Scientist: The target is the divalent-cation tolerance protein CutA from Sphingomonas sp. Leaf33: MATIALVHVTFADAAEAERIGSTMIAERLAACVAIHPPCRSIYRWAGKVERGQEVPATFKTAGMRAERLRAAILRLHSFELPVIETVIAEVDAAVERWVGEAIS

The starting nanobody, numbered sequentially along its chain, is: QVQLVESGGGLVQAGGSLRLSCAASGIDARIPLMAWYRQDPGKQRALVARIIDEEFTKYDDSVKGRFTISRDNAKNTVHLQMNSLKPEDTAVYYCNAFLISDLEDYWGQGTQVTVSS

The two are predicted to dock like this:
Amino acid sequence: MATIALVHVTFADAAEAERIGSTMIAERLAACVAIHPPCRSIYRWAGKVERGQEVPATFKTAGMRAERLRAAILRLHSFELPVIETVIAEVDAAVERWVGEAIS
Amino acid sequence: QVQLVESGGGLVQAGGSLRLSCAASGIDARIPLMAWYRQDPGKQRALVARIIDEEFTKYDDSVKGRFTISRDNAKNTVHLQMNSLKPEDTAVYYCNAFLISDLEDYWGQGTQVTVSS
């Protein structure tokens, strides 16, 4: 069974998603990033219910690289407390190999 | 050894300008994030401005429109142009760099900015 890590995060806007996404690829922390259409967000923060717009993104990387990817995204992110989620996904061996090569 | 050296601080009259500079050395890799922080007497350091690469900037609300951060990635140098200075801007200013290679933040020794009324 071959696996990779998916790292999900939302950004303040598309420009942030593109900049941070491009940096993670250039630094070989992820093989690719899918930047999704903006979504509406509703959340509780500092005792208030807030509304805004966020841009979801999904990075693909190797399981052993996921913590470094998460730490880098966390440091570069504009939010005070970004929610960064890691999910392990089953993939074909060729996909795992491609991901491994992209981040070597 | 990674070193950050700030320059450009000093004493200036209110309404005046200063340009802070910070050069990073001892680094063979590209630095994705550089920033300026300030520390007031008796307080913790606070972000003033940060820049990712050469274009993606973020500023504290109190300095928007007055301060401009910029960098030269080829020289690993970051600048803070401080215009329309106020006495409230008086602080020690610290250069910061974040390196992805070791996931560490590096700091300069700080430069004093003093704005007289």
């Amino acid at each position: 069974m071959a696996t990779i890590a998916l790292v999900h995060v939302t950004f303040a806007d598309a420009a942030e998603a593109e900049r941070i996404g491009s940096t993670m690829i250039a630094e070989r922390l992820a093989a690719c990033v899918a930047i999704h259409p903006p979504c509406r967000s509703i959340y509780r923060w500092a005792g208030k219910v807030e509304r805004g717009q966020e841009v979801p993104a999904t990075f693909k990387t190797a399981g052993m690289r996921a913590e470094r990817l998460r730490a880098a995204i966390l440091r570069l992110h504009s939010f005070e407390l970004p929610v960064i989620e890691t999910v392990i996904a089953e993939v074909d061996a060729a996909v795992e190999r491609w991901v491994g090569e992209a981040i070597s | 050894q990674v070193q950050l050296v700030e320059s450009g601080g000093g004493l200036v009259q209110a309404g005046g300008s200063l340009r802070l500079s910070c050069a990073a050395s001892g680094i063979d890799a590209r630095i994705p994030l550089m920033a300026w922080y300030r520390q007031d007497p008796g307080k913790q350091r606070a972000l003033v401005a940060r820049i990712i690469d050469e274009e993606f900037t973020k500023y504290d609300d109190s300095v928007k429109g007055r301060f401009t951060i910029s960098r030269d990635n080829a020289k690993n140098t970051v600048h803070l142009q401080m215009n329309s200075l106020k006495p409230e801007d008086t602080a020690v200013y610290y250069c910061n760099a974040f390196l992805i290679s070791d996931l560490e933040d590096y700091w300069g020794q700080g430069t004093q900015v003093t704005v007289s009324s």

Colleague: All structures and binding outcomes here are computed rather than measured.

Scientist: Does F56I+F98M compromise recognition of the target?

Colleague: Yes, severely, the prediction says. Binder F56 in CDR2 lies against target A15, E16 and R19, and F98 in CDR3 against target R75. Losing both rings may remove too much packing surface, but the mutant has no reliable pose to inspect.

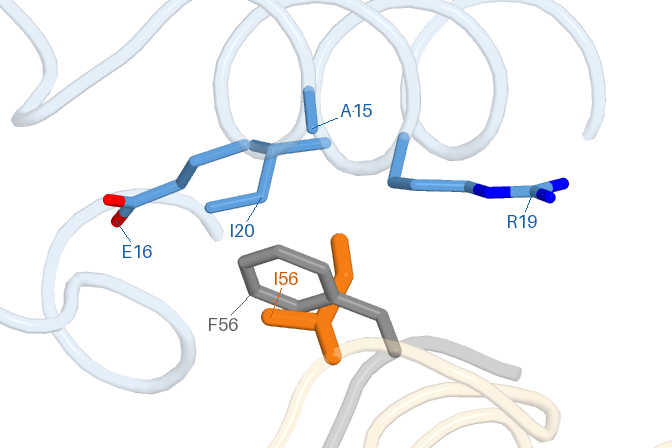
F56I near target A15, E16, R19 and I20, with the old side chain gray, the new one orange and target residues blue. Dashes in these pictures mark polar contacts in a single prediction; the text counts only contacts that most of the models share.

Scientist: How does F98K+D102E compare with the working design?

Colleague: Its predicted affinity falls far short, and its placement is uncertain. Binder D102 only grazes target R68, while lysine at 98 would put a positive charge beside target R75, plausibly repelling it.

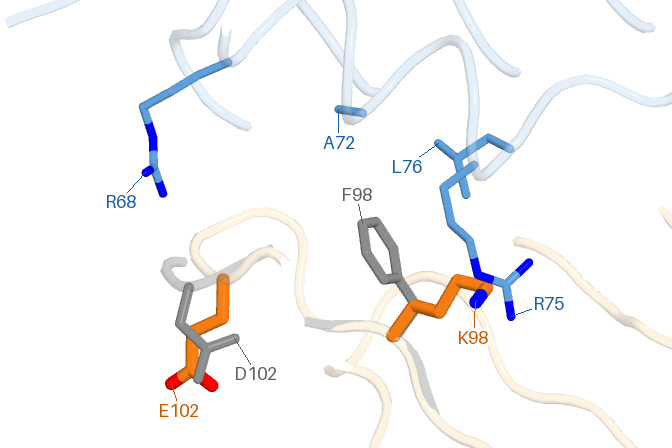
F98K+D102E laid onto the earlier pose, near target R68, A72, R75 and L76.

Scientist: What's the binding verdict on D53A+I100R?

Colleague: Unfavorable: much weaker predicted binding, with no dependable pose. Alanine cannot keep binder D53's salt bridge to target R19, and arginine brings a long, charged chain where I100 rests against target E27 and L29.

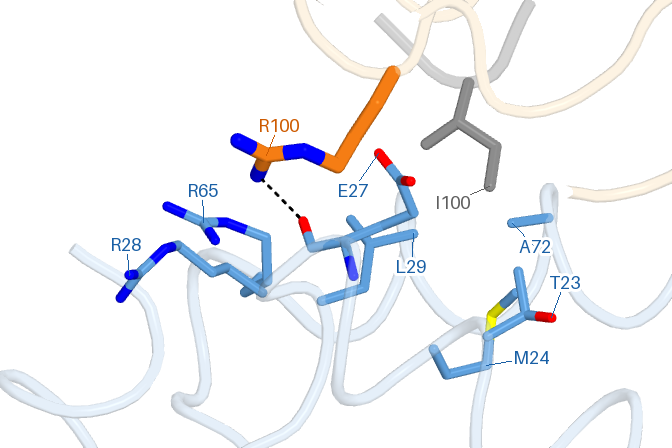
I100R near target T23, M24, E27, L29 and A72.

Scientist: Does R50Q+D105A hurt recognition?

Colleague: Yes, badly, in the prediction, and no clear pose emerges. Binder R50 hydrogen-bonds to the backbone of target R75 and L76, while D105 forms a salt bridge with R75. Easing the like-charge proximity of R50 and R75 apparently cannot compensate for disturbing both.

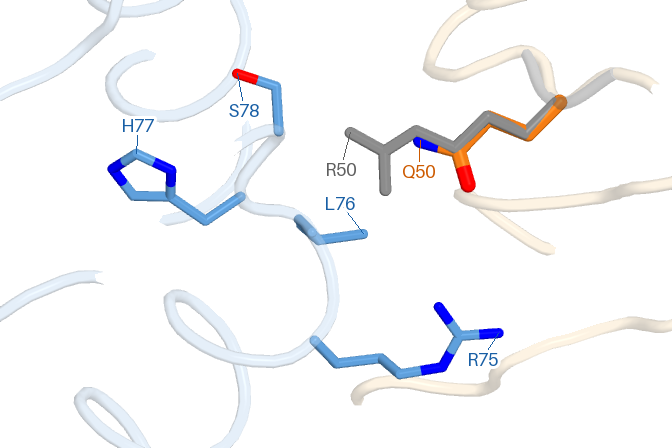
R50Q laid onto the earlier pose, near target R75, L76, H77 and S78.

Scientist: How does I100P+D102E measure up?

Colleague: It falls short in predicted affinity. Proline still touches target E27 but loses L29 and, lacking an amide hydrogen, cannot donate a backbone hydrogen bond; the one to target R68 disappears. E102 makes no lasting contact.

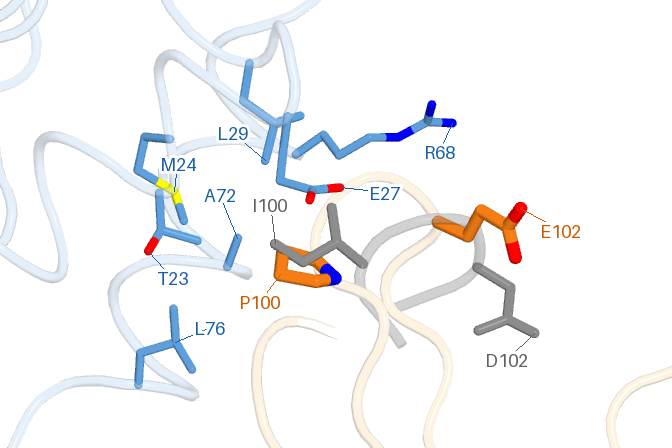
I100P+D102E near target E27, L29, R68 and L76.

Scientist: What's the verdict on L33I+D102N?

Colleague: Much weaker binding is expected. Binder L33 in CDR1 sits against target R75 and L76, where isoleucine's earlier branching may fit poorly. Without a trustworthy pose, I can't separate that from neutralizing the peripheral D102.

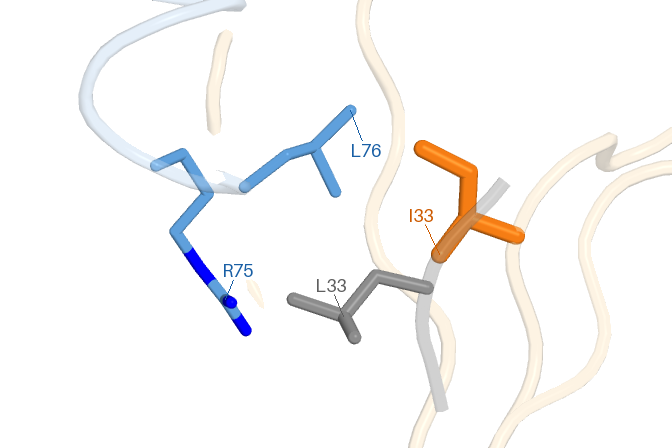
L33I near target R75 and L76.

Scientist: Does F56D+K58S compromise recognition?

Colleague: Yes, predicted recognition suffers. D56 gains a salt bridge to target R19, but binder D53 loses its own, so the bridge merely moves. Packing on target A15 and E16 goes, as does K58's hydrogen bond to the target S78 backbone.

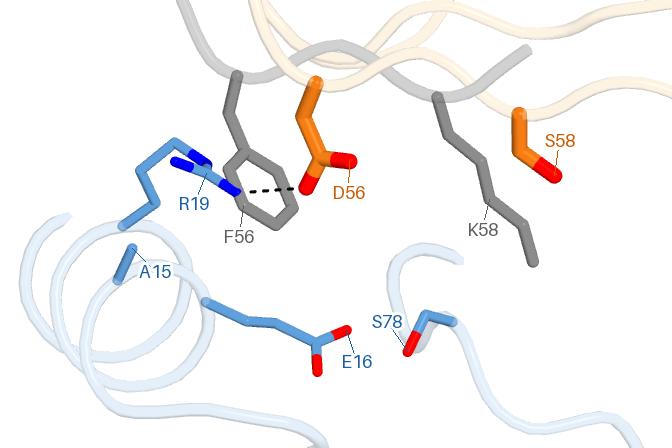
F56D+K58S near target A15, E16, R19 and S78.

Scientist: Where does K58Q+I100V stand against the working design?

Colleague: Below it in modelled affinity. Glutamine touches target S78 without lysine's hydrogen bond. The smaller valine keeps target E27 but gives up L29 and the backbone bond to R68. Either mutation could be responsible.

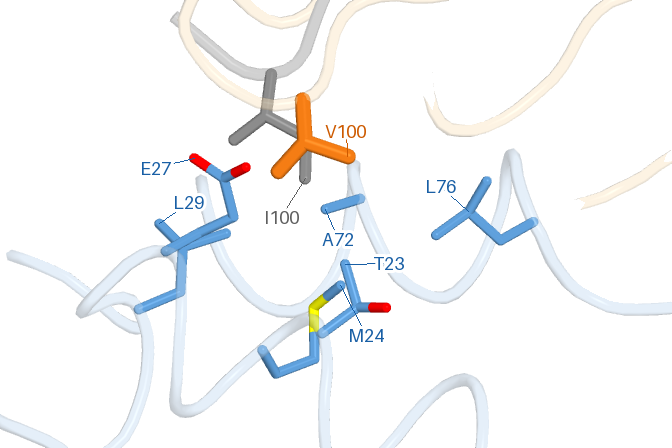
I100V near target E27, L29, A72 and L76.

Scientist: And the verdict on F56N+S101G?

Colleague: Far weaker predicted binding. Asparagine keeps only target R19 of the ring's partners, and binder I52 loses R19. Glycine preserves the backbone bond to target R68, though it may loosen CDR3. A small polar residue seems a poor cover for the helix facing 56.

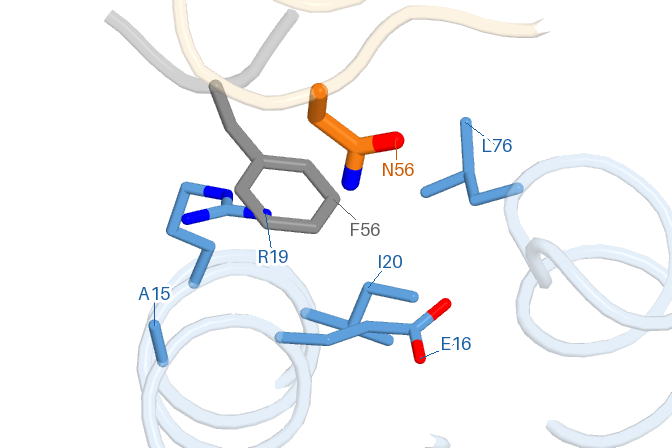
F56N near target A15, E16, R19 and I20.

Scientist: Does P32N+I52L compromise recognition?

Colleague: No, predicted recognition improves, and this becomes the working design. Binder P32 hardly reaches target T23, whereas asparagine hydrogen-bonds to target E27, which loses its salt bridge with binder R30. L52 keeps target L76 but leaves R19, and binder F98 gains L76. The new polar bond and hydrophobic packing may both help.

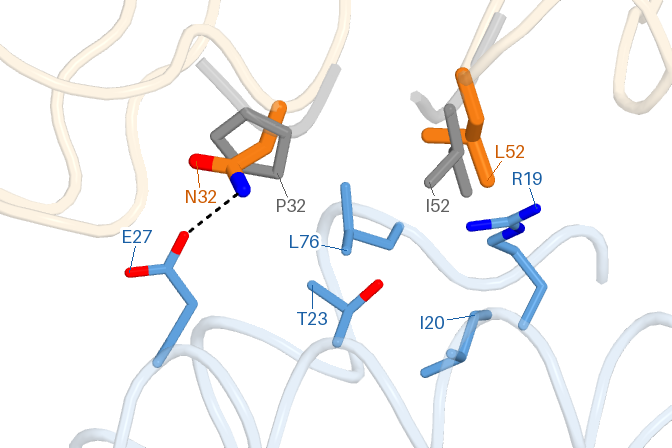
P32N+I52L near target R19, I20, T23, E27 and L76.

Scientist: How does I100M+D102Y compare with that?

Colleague: Its predicted affinity is far lower. Methionine adds target M24 and L76 to its neighbors, but the backbone bond to R68 goes, and binder F98 loses L76. Y102 finds no steady partner. Reaching more residues need not mean fitting better.

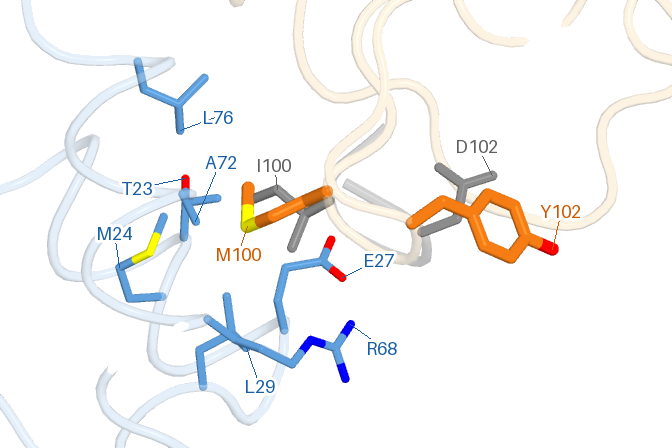
I100M+D102Y near target M24, E27, L29, R68 and L76.

Scientist: What's the verdict on I100L+S101G?

Colleague: Weaker binding is predicted. Leucine retains target E27 and A72 but loses L29 and the backbone bond to R68, while G101 keeps its own. Altered branching and a more flexible loop are both possible causes.

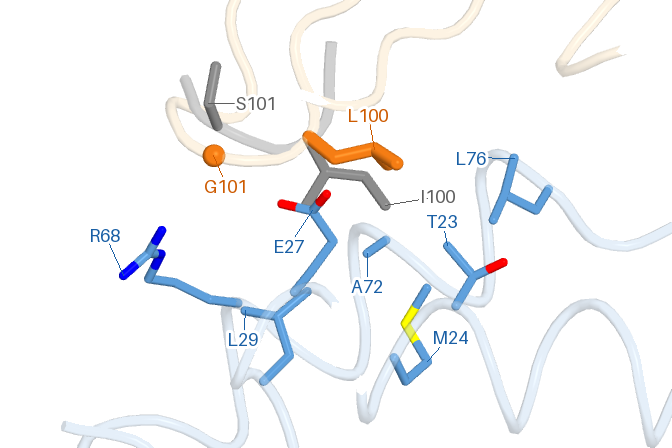
I100L+S101G near target E27, L29, R68 and A72.

Scientist: Does D28T+S101A impair recognition?

Colleague: No, it is predicted to improve, so both mutations carry forward. Binder position 28 has no steady target contact before or after, and A101 keeps serine's backbone bond to target R68. Binder R30 is no longer close to the like-charged target R19, but otherwise the contacts don't explain the gain.

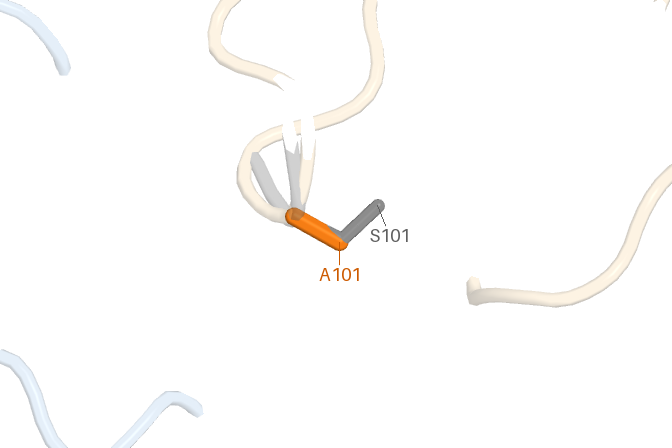
S101A, with no target residue close enough to be drawn.

Scientist: How does D53G+I100L fare against the updated working design?

Colleague: It trails in computed affinity. Glycine gives up the salt bridge to target R19, and binder R50 loses backbone bonds to target R75 and H77. L100 trades target L29 for L76 and gains a backbone bond to R68, apparently not enough to compensate.

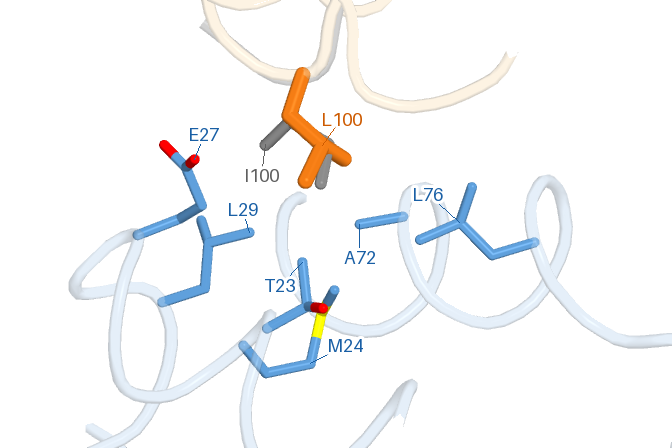
I100L near target E27, L29, A72 and L76.

Scientist: What's the binding verdict on F56V+I100V?

Colleague: Favorable: stronger predicted binding, making it the working design. V56 keeps target A15, E16 and R19, so that packing needs no ring. V100 holds target E27 and exchanges L29 and A72 for L76. Binder L52 now lies against target R19 and I20, although N32 loses its bond to E27. Smaller hydrophobic residues may let the loops settle better. I100V lost earlier alongside K58Q, so context seems to matter.

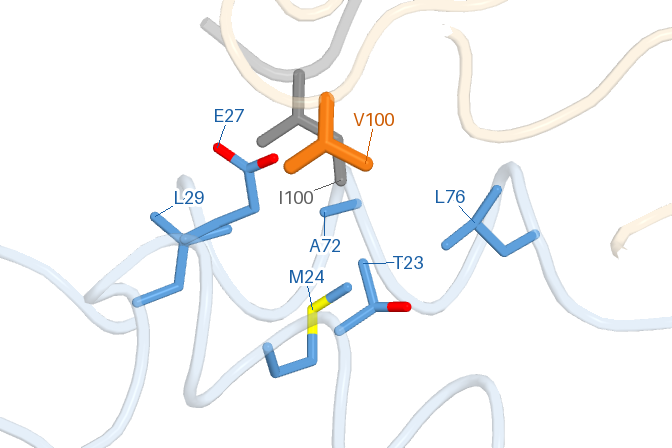
I100V near target E27, L29, A72 and L76.

Scientist: Does E55G+K58N compromise recognition?

Colleague: Yes, heavily, according to the prediction. Binder E55 only brushes target A15 by now, but asparagine seems too short to keep K58's bond to target S78. Binder L52 also leaves target R19 and I20, suggesting a wider CDR2 shift.

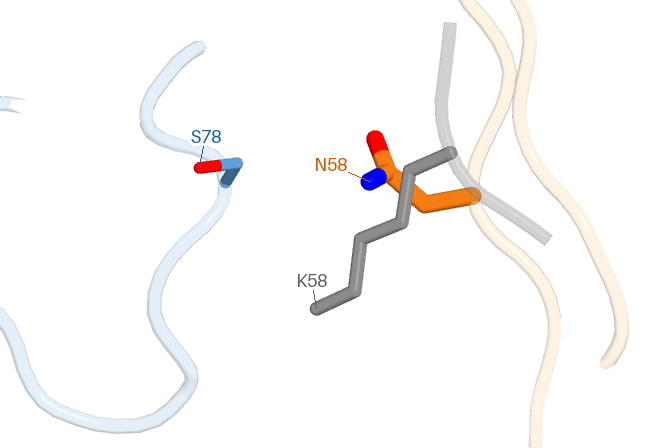
K58N near target S78.

Scientist: How does D53R+L103G compare?

Colleague: It falls short in predicted affinity. Arginine replaces the salt bridge to target R19 with a like charge and makes no lasting contact. Glycine strips away the side chain that covered target R68, A71 and A72.

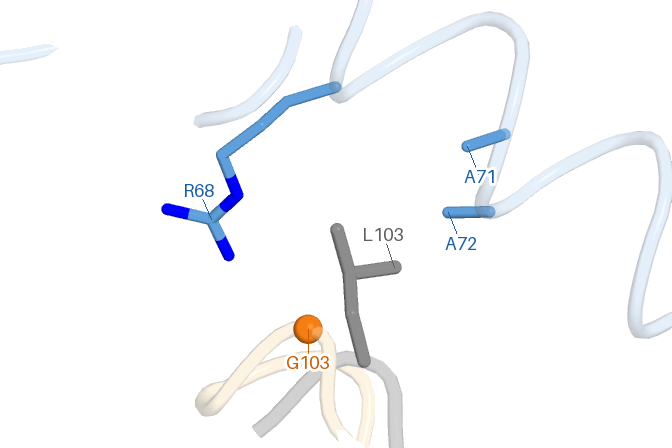
L103G near target R68, A71 and A72.

Scientist: What's the verdict on D53V+A101L?

Colleague: Weaker binding is expected. Valine cannot pair with the charge of target R19, and binder L52 again loses R19 and I20. The bulkier L101 only skims target E27 and R68, without alanine's backbone bond.

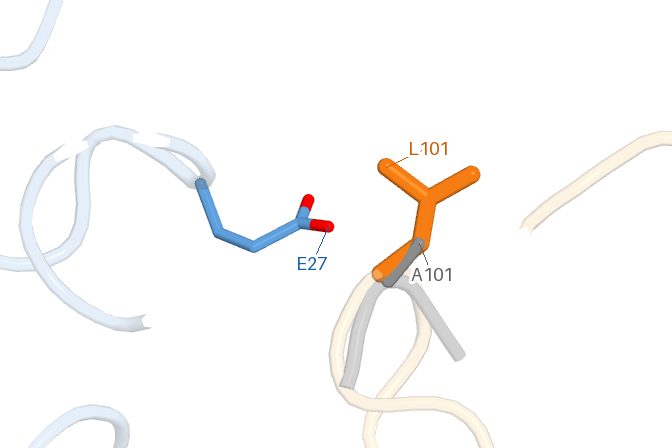
A101L near target E27.

Scientist: Does K58H+F98D compromise recognition?

Colleague: Yes, predicted recognition drops sharply. D98 forms a salt bridge with target R75 but loses L76, and binder N96 loses its hydrogen bond to R75. Histidine scarcely reaches target S78. The new charge pair apparently cannot replace those interactions.

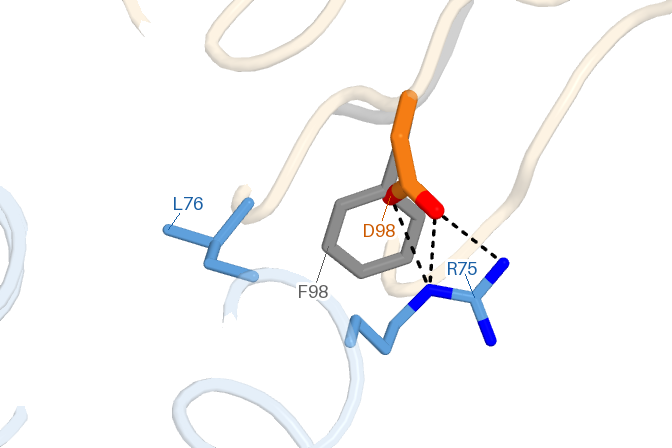
F98D near target R75 and L76.

Scientist: Which design comes out best overall?

Colleague: The one carrying D28T+P32N+I52L+F56V+I100V+S101A, predicted to bind far better than the start, with a confidently modelled interface: QVQLVESGGGLVQAGGSLRLSCAASGITARINLMAWYRQDPGKQRALVARILDEEVTKYDDSVKGRFTISRDNAKNTVHLQMNSLKPEDTAVYYCNAFLVADLEDYWGQGTQVTVSS

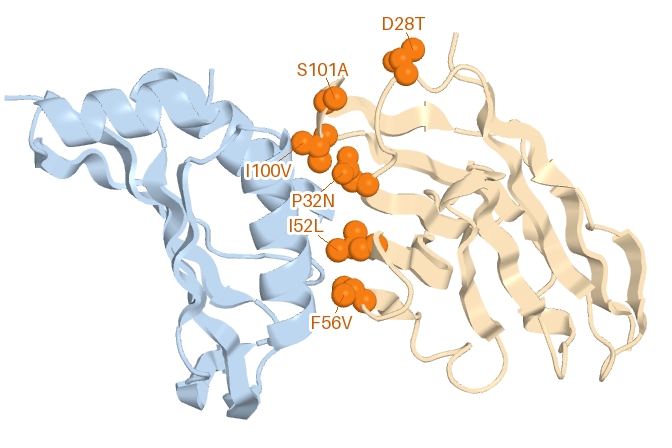
The whole final complex, with the target pale blue, the binder pale orange and side chains that differ from the start as orange spheres.

Scientist: So what does this target want from a binder?

Colleague: Mutations came in pairs, so single-position preferences are inferences. The predictions favor hydrophobic packing on the target's helices, flanked by polar anchors. Around target R75 and L76, that means binder L33 and an aromatic F98 for packing, N96 for a hydrogen bond and an acidic D105 for a salt bridge. Long, basic R50 and K58 reach the target backbone from L76 to S78.

On the helix bearing target R19, they favor an acid at binder 53, leucine at 52 and a nonpolar residue at 56, where valine suffices. In CDR3 they favor a branched valine or isoleucine at 100, a small alanine at 101 with its backbone bond to target R68, and leucine at 103 against target R68, A71 and A72.

They argue against removing the acid at 53, replacing K58, placing either charge at 98, making 56 small and polar, or lengthening 100. New salt bridges that come at the expense of packing bring no predicted benefit here.